Interviewer: The target is a YfbU family protein from an unclassified Desulfotomaculum, possibly just one domain of it, and the design is a 64-residue minibinder.

Target sequence: MGLSSLERVMLINQYKILEKLYPDEASHYQRLIKVLERGYELHYDRIYEDLWEEMSAAECKEVLEIIDLYRVLAATLDKYGDNPIVKKEDVRFPGFDSGSEAKQLFFTQYFLHDLVRFKALHSPDGQYDSREPMLPVYRKMLQVWYRFPNRFSLTLEQVLLVLKVDDGPANDPYGGNIIPCT

Starting design: MKDLRKMTLEELEEYYQEYKDVYDEYFNSGKHLQGSLAEAKRMQRDFYQFLFDFLLTVSDKEDQ

Predicted starting complex, target first:
């Protein structure tokens, strides 16, 4: 997709302003102005090079539901205290895989840290990098959780049911014997 | 619609659960097919925004 003449003029004017506001980056803006003035379509990508792909509202909703689940799990453990069934480390929010789930990971950092929400869920290092894909596991956990009529007032047995979903033969993130699939 | 900030945590969670149940029934029953596509999309966006507002409000109350 190209840029309309109006879009080119508006961007040129914005880059001329930015060039003056940020003189240490002036040559960067001057190059973009030239690309737009001369219409070098091969290099229009440089206008977008710092933009990430959009995260849809549905993708944001999914992350918010996962965070809400872990809020409820943690609150349930706080209510029951020490118990022989579920440990506090078992309900610690693991985050997302930085390699394959980067949008979810950064939205989590935005919601929890930039918006300063749910301090009890905060990771000490602020990274939330699970180092393995978690979305398939979380989706199974959400399916289990949504079947409970008492979603915000869970029993310990219900917490255990959410935590013990099988996500396939490759992993058991909550302990026990793991049998690799190959 | 009630001001979420004036609700107790229990009232807020009950309100969310009722809203979600109505929302899920609207889509699971197929009633969204009896109206316009734009109306159905607006209901989704409104519920997604409500979830965000709900969590902000819950967070405010839990930090007390």
């Amino acid at each position: 997709m190209g840029l309309s003449s109006l879009e080119r003029v508006m961007l040129i004017n914005q880059y001329k302003i930015l060039e003056k506001l940020y003189p240490d980056e002036a040559s960067h803006y001057q190059r973009l102005i030239k690309v737009l003035e001369r219409g070098y379509e091969l290099h229009y990508d440089r206008i977008y090079e710092d933009l990430w792909e959009e995260m849809s509202a549905a993708e944001c909703k999914e992350v918010l539901e996962i965070i809400d689940l872990y809020r409820v799990l943690a609150a349930t453990l706080d209510k029951y205290g020490d118990n022989p069934i579920v440990k506090k480390e078992d309900v610690r929010f693991p985050g997302f895989d930085s390699g394959s789930e980067a949008k979810q990971l950064f939205f989590t950092q935005y919601f929890l840290h930039d918006l300063v929400r749910f301090k009890a869920l905060h990771s000490p290092d602020g990274q939330y990098d699970s180092r393995e894909p978690m979305l398939p596991v979380y989706r199974k956990m959400l399916q289990v959780w949504y079947r409970f009529p008492n979603r915000f007032s869970l029993t310990l047995e219900q917490v255990l049911l959410v935590l013990k979903v099988d996500d396939g033969p490759a992993n058991d993130p909550y302990g026990g014997n793991i049998i690799p699939c190959t | 619609m009630k001001d979420l900030r004036k609700m107790t945590l229990e009232e807020l969670e009950e309100y969310y659960q009722e809203y979600k149940d109505v929302y899920d029934e609207y889509f699971n029953s197929g009633k969204h097919l009896q109206g316009s596509l734009a109306e159905a999309k607006r209901m989704q966006r409104d519920f997604y925004q409500f979830l965000f507002d709900f969590l902000l409000t819950v967070s405010d109350k839990e930090d007390q």

How does it sit on the target?

Designer: It has no dependable placement. The structures and outcomes here are all computed, with no experimental check. Each variant is compared with the baseline, the best design so far.

Interviewer: The binder's K20, in its first helix, has no contacts we can trust. Does K20Y make the binder less effective?

Designer: No, it is predicted to be about equally effective. The placement remains uncertain, so we learn little about this position and keep K20.

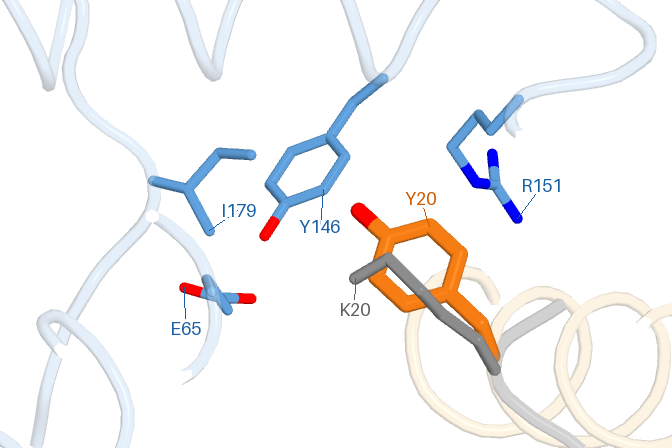
K20Y near target E65, Y146 and R151, with the old side chain gray, the new one orange and target residues blue. Only one of the repeated predictions is pictured each time, with dashes for its possible hydrogen bonds; some don't hold up in repeat predictions, and the text doesn't count them.

Interviewer: Binder L51 and E62, in the second helix, also lack reliable contacts. Does L51F/E62M tend to improve or spoil binding?

Designer: It improves predicted binding and becomes the baseline. A definite pose appears, with F51 against target K61, L64 and E65, and M62 against target R71. Either could be supplying useful nonpolar contact.

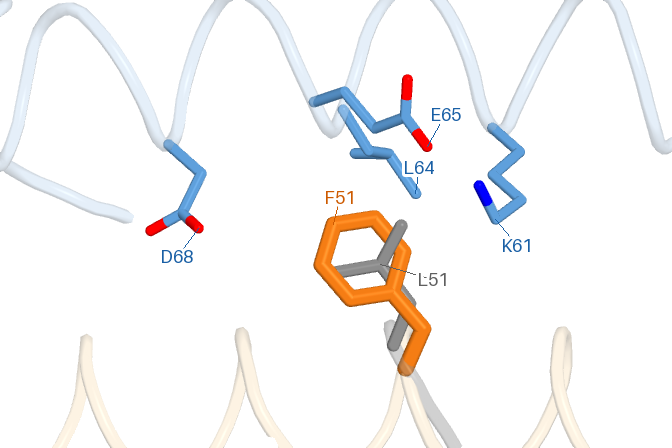
L51F with target K61, L64, E65 and D68.

Interviewer: Binder D63 rests against target F118 and K119 and hydrogen-bonds to their backbone. Is D63E a weaker or stronger partner?

Designer: Weaker, the prediction says, and the pose becomes uncertain. Glutamate keeps the charge but is one carbon longer, which probably misplaces the carboxylate for those backbone bonds. D63 stays.

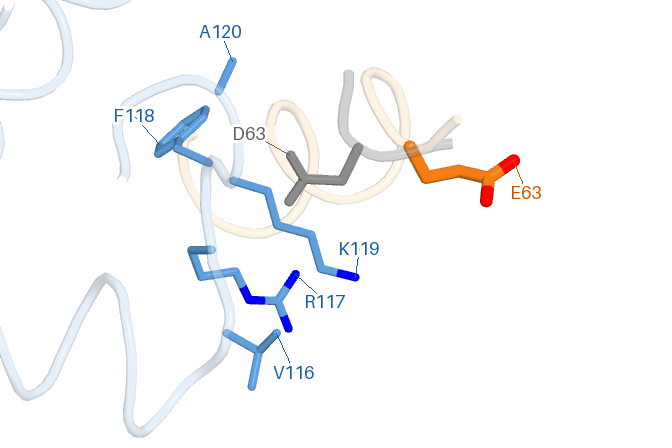
D63E beside target R117, F118 and K119.

Interviewer: Binder E13, in the first helix, forms a salt bridge with target R71 and touches target F152. Would E13I be a step backward?

Designer: Yes, modelled binding worsens, and the binder no longer settles clearly. Isoleucine cannot pair with arginine's charge, a likely cause. We keep E13.

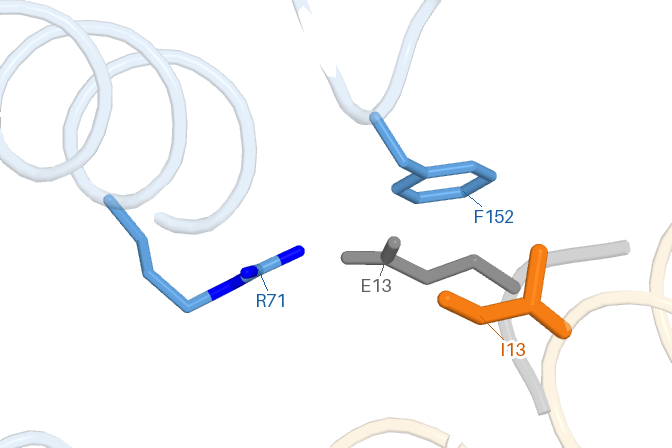
E13I with target R71 and F152.

Interviewer: Binder M62 lies against target R71. With M62E, which restores the original residue, would the binder hold on more firmly?

Designer: No, about as firmly in the prediction. Glutamate keeps the contact and adds a salt bridge to R71, without a net gain. M62 stays, but this suggests F51 supplied the earlier improvement.

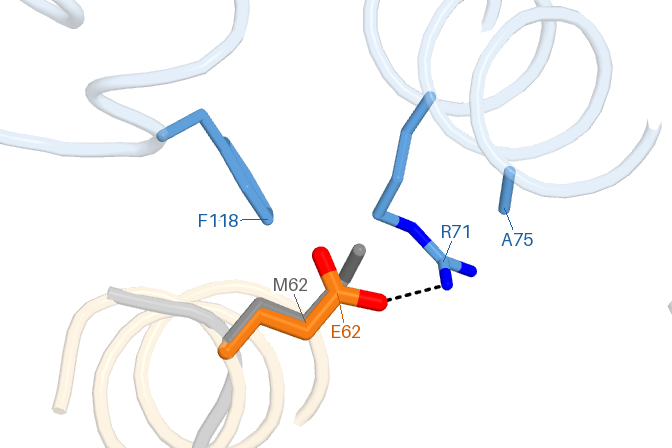
M62E with target R71, A75 and F118.

Interviewer: Binder F51 lies across target K61, L64 and E65. In what direction, if any, would the reversal F51L move binding?

Designer: Downward, as computed, and the clear pose goes with it, so M62 alone is not enough. The broad ring probably covers L64 and the carbon stems of K61 and E65 better than leucine can. F51 stays.

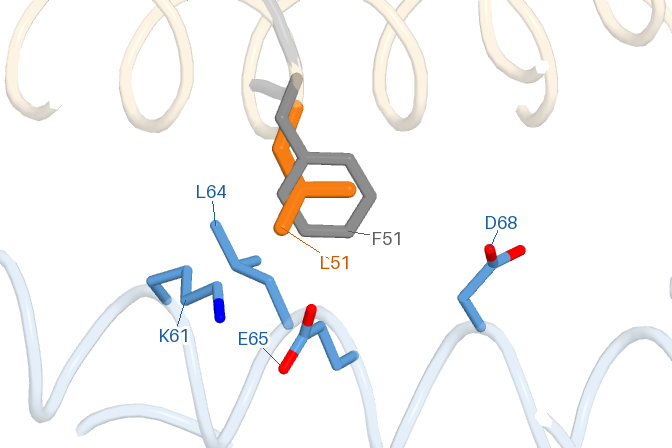
F51L with target K61, L64, E65 and D68.

Interviewer: Nearby, binder Y48 touches target A57, A58 and K61. Does Y48I/F51Q, replacing both rings, make the binder less effective?

Designer: Yes, far less by prediction, with no reliable placement, and neither is kept. Polar glutamine seems a poor substitute for F51's packing, though its share cannot be separated from that of Y48I.

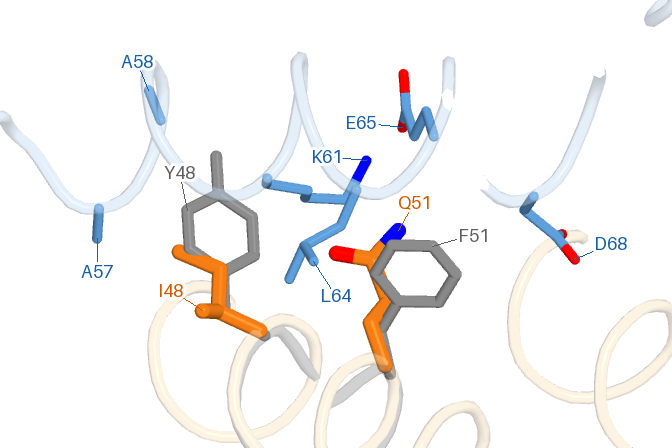
Y48I/F51Q laid onto the baseline's pose, with target A57, A58, K61 and L64.

Interviewer: Binder E13 pairs with target R71, and binder F47 leans on target K61. Does E13K/F47H improve or spoil binding?

Designer: It spoils predicted binding and is dropped. K13 still touches target F152 and H47 still meets K61, but the salt bridge goes, as does binder K20's contact with target Y146. A positive charge near R71 is a plausible culprit, though histidine may contribute.

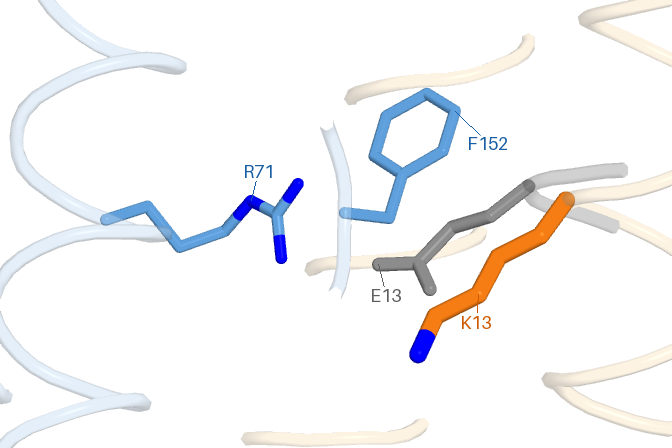
E13K with target R71 and F152.

Interviewer: Binder T57, in the second helix, makes no lasting target contact. Is T57V a weaker or stronger partner?

Designer: Stronger, it appears from the prediction, so it enters the baseline. Valine makes no lasting contact either. Binder F51 gains contact with target D68, while binder F52 loses target L64. These shifts don't clearly explain the gain, which may be indirect.

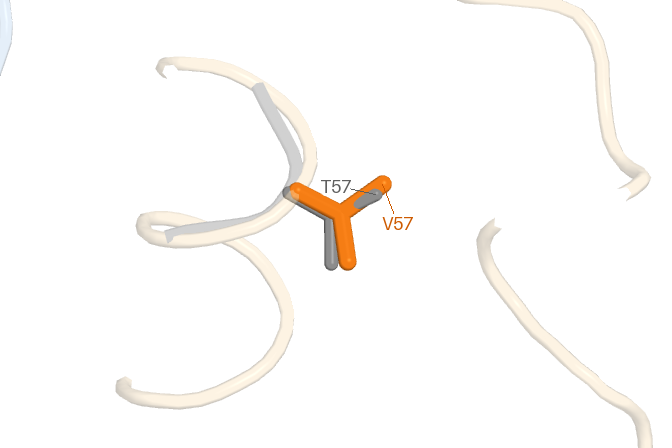
T57V, with no target residue close enough to draw.

Interviewer: Binder F54 sits against target F152. Would F54Y be a step backward?

Designer: No, a predicted step forward, and we carry it on. Tyrosine trades that contact for a hydrogen bond to target R71, so its hydroxyl probably suits this polar spot. The gain comes despite binder K20 moving near the like-charged target R151.

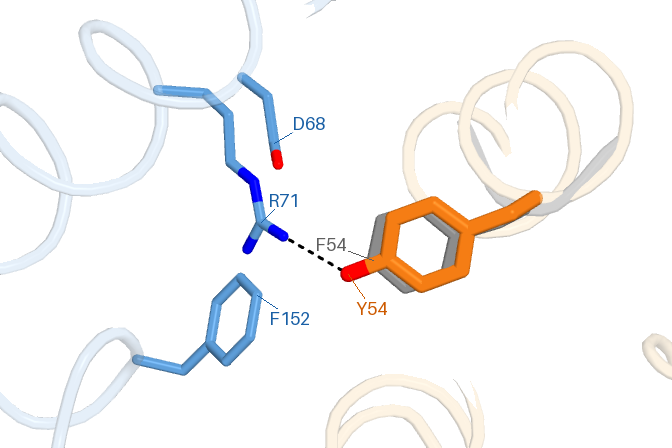
F54Y with target D68, R71 and F152.

Interviewer: Binder E13 still bridges to target R71 beside target F152. Would E13F hold the target more firmly?

Designer: No, less firmly in the model, so E13 stays. The ring touches both residues but forms no salt bridge. Binder Y54 also loses its bond to R71, and binder M62 its contact with target F118. Every replacement tried at 13 removes the negative charge, which seems to matter more than packing.

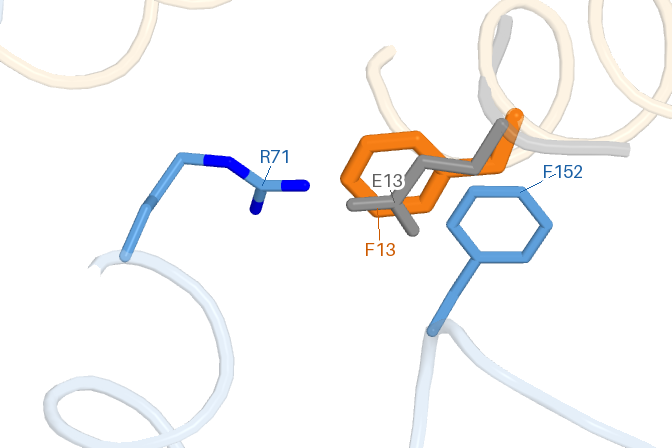
E13F with target R71 and F152.

Interviewer: Binder L55 nestles against target L64, D68 and F118, and binder V58 against target R71 and F118. Which way would L55A/V58E move binding?

Designer: Sharply downward in the prediction, leaving no trustworthy pose, and both are discarded. Alanine may leave a gap at the hydrophobic center, and glutamate may fit badly beside F118. Either or both could be responsible.

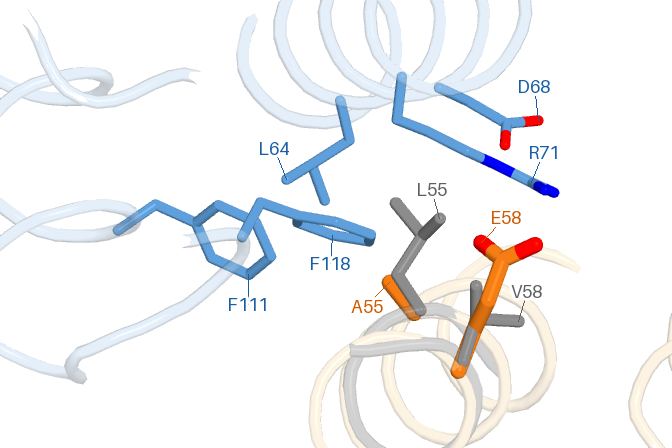
L55A/V58E laid onto the baseline's pose, with target L64, D68, R71 and F118.

Interviewer: Does V58A, trimming that same valine next to target R71 and F118, make the binder less effective?

Designer: No, it is predicted to be more effective and becomes the baseline. Alanine only grazes those residues, but binder Y54 now touches and hydrogen-bonds to target D68, and binder F52 regains target L64. Binder K20 also eases away from target R151. In exchange, F52 loses target F111, and binder S59 loses a bond to the backbone of target F118. The smaller side chain may let the helix seat better.

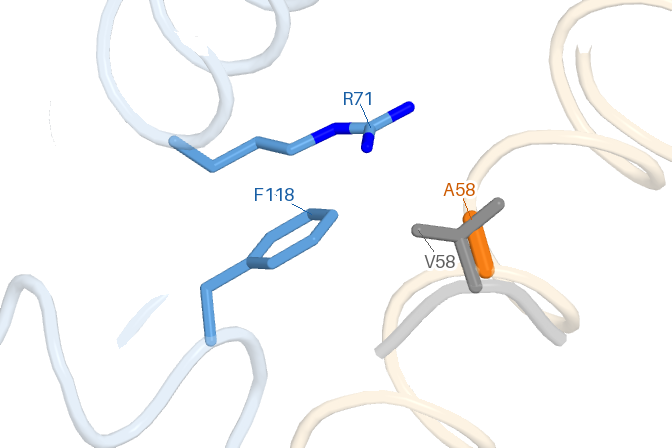
V58A with target R71 and F118.

Interviewer: Binder F47 touches target K61. Binder L56 touches target F111 and R117, with a backbone hydrogen bond to R117. Does F47E/L56E improve or spoil binding?

Designer: It spoils predicted binding badly and is dropped, even though E47 forms a salt bridge with K61 and E56 forms one with R117. Binder S59 also switches its hydrogen bond from R117 to the backbone of target F118. Exposed charge pairs probably fail to repay the lost nonpolar packing, but we can't say which position costs more.

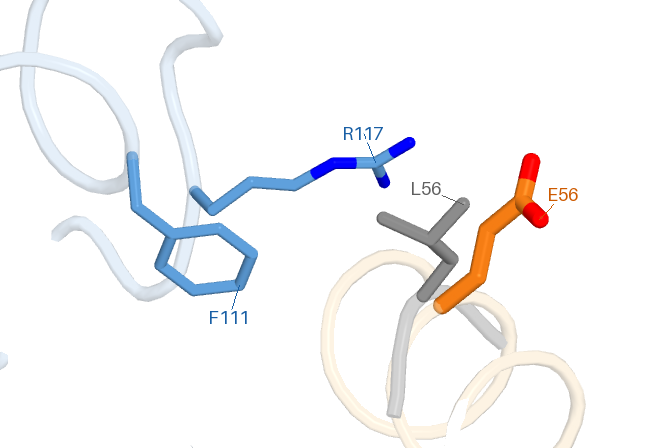
L56E with target F111 and R117.

Interviewer: Binder D53, in the second helix, has no regular contact with the target. Is D53E a weaker or stronger partner?

Designer: Apparently neither, as modelled. Glutamate keeps the charge and likewise finds no steady partner. The baseline is unchanged.

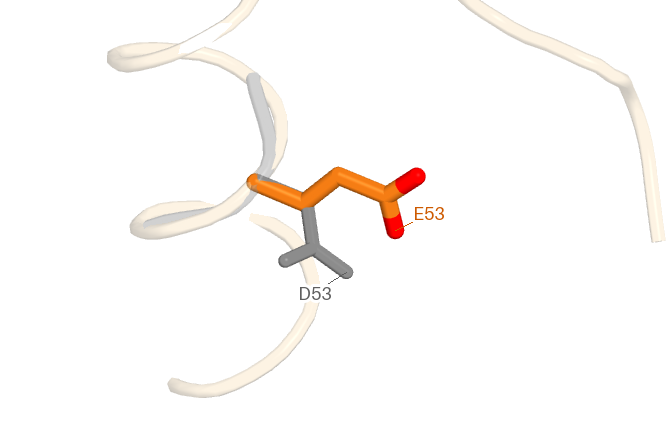
D53E, with no target residue near enough to show.

Interviewer: Binder F47 meets target K61, and binder Y48 covers target A57, A58 and K61. Would F47Y/Y48E be a step backward?

Designer: No, the prediction is more like standing still, and the baseline stays. Y47 keeps the contact with K61, while E48 only brushes that lysine. The ring at 48 therefore looks dispensable, at least with tyrosine at 47.

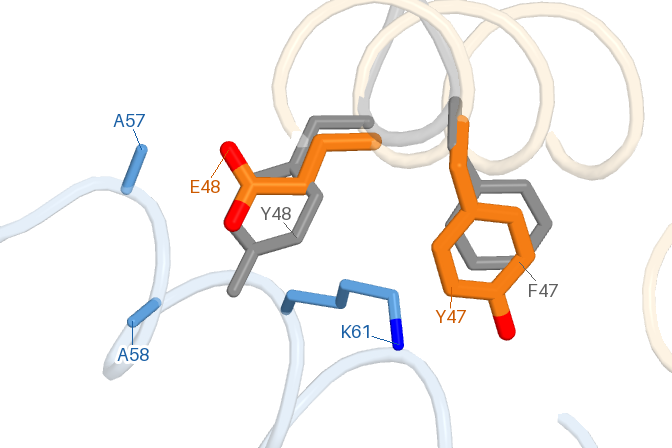
F47Y/Y48E with target A57, A58 and K61.

Interviewer: Binder L37 and D53, both in the second helix, lack steady target contacts. Would L37E/D53E hold on more firmly?

Designer: Yes, more firmly by prediction, and both are kept. Neither glutamate makes steady contact. Binder F52 regains target F111 as binder L56 loses it, and binder S59 moves its hydrogen bond from target R117 to the backbone of target F118. D53E alone changed little, which points to L37E or the combination, but the contacts offer no clear reason.

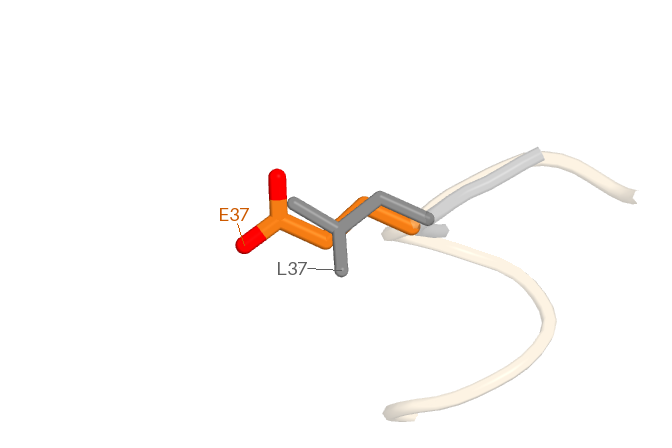
L37E, with no target residue within drawing range.

Interviewer: Binder A58 skims target R71 and F118, and binder D63 bonds to the backbone of target F118 and K119. Which way would A58W/D63I move binding?

Designer: Steeply downward, as computed, with no credible placement, so neither is kept. Tryptophan probably crowds a spot where alanine beat valine, and isoleucine's side chain cannot make aspartate's hydrogen bonds. Their effects can't be separated.

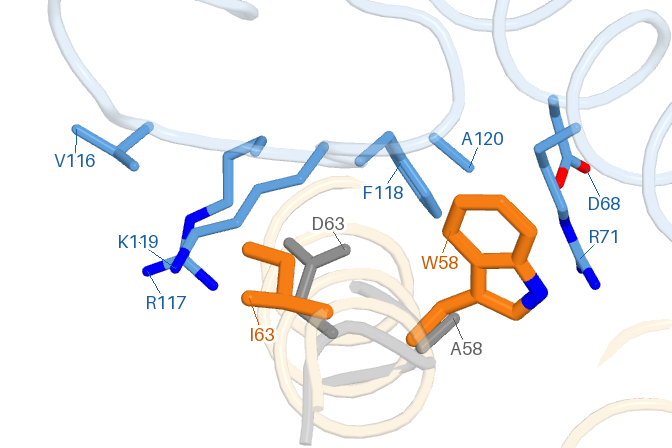
A58W/D63I laid onto the baseline's pose, with target R71, F118 and K119.

Interviewer: Which design is best overall?

Designer: The one carrying L37E/L51F/D53E/F54Y/T57V/V58A/E62M. It is predicted to bind far better than the start, with a well-defined interface.

Final design: MKDLRKMTLEELEEYYQEYKDVYDEYFNSGKHLQGSEAEAKRMQRDFYQFFFEYLLVASDKMDQ

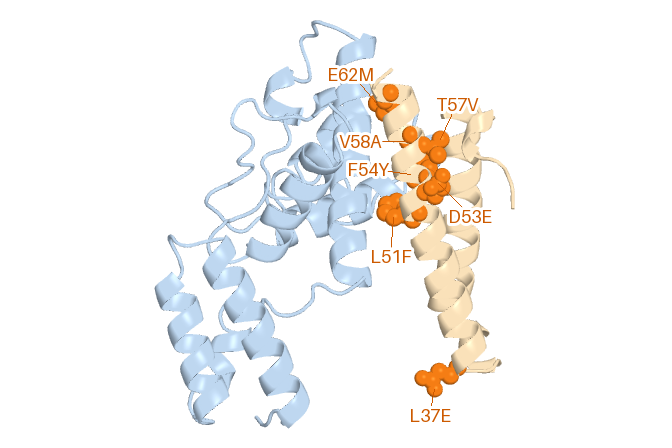
The final complex, with the target pale blue, the binder pale orange and side chains that differ from the start as orange spheres.

Interviewer: So what does this target want from a binder?

Designer: The predictions favor a nonpolar face on the second helix, with binder F51, F52 and L55 gathered around target L64. Phenylalanine at 51 has the clearest support. Binder F47 and L56 extend that face to target K61 and R117.

Around it, they favor well-placed polar groups: an acid at binder 13 for target R71, tyrosine at 54 for target D68 and R71, and aspartate at 63 for the backbone of target F118 and K119. Binder 58 does best small, while 48 and 62 look more tolerant. Valine at 57 and the glutamate pair at 37 and 53 seem to help indirectly. The model also pairs binder D21 with target R151 and binder D60 with target R117, though no variant tests them.

The predictions argue against removing the charge at 13, lengthening the aspartate at 63 and, less certainly, adding bulk at 58 or trading the nonpolar face for salt bridges.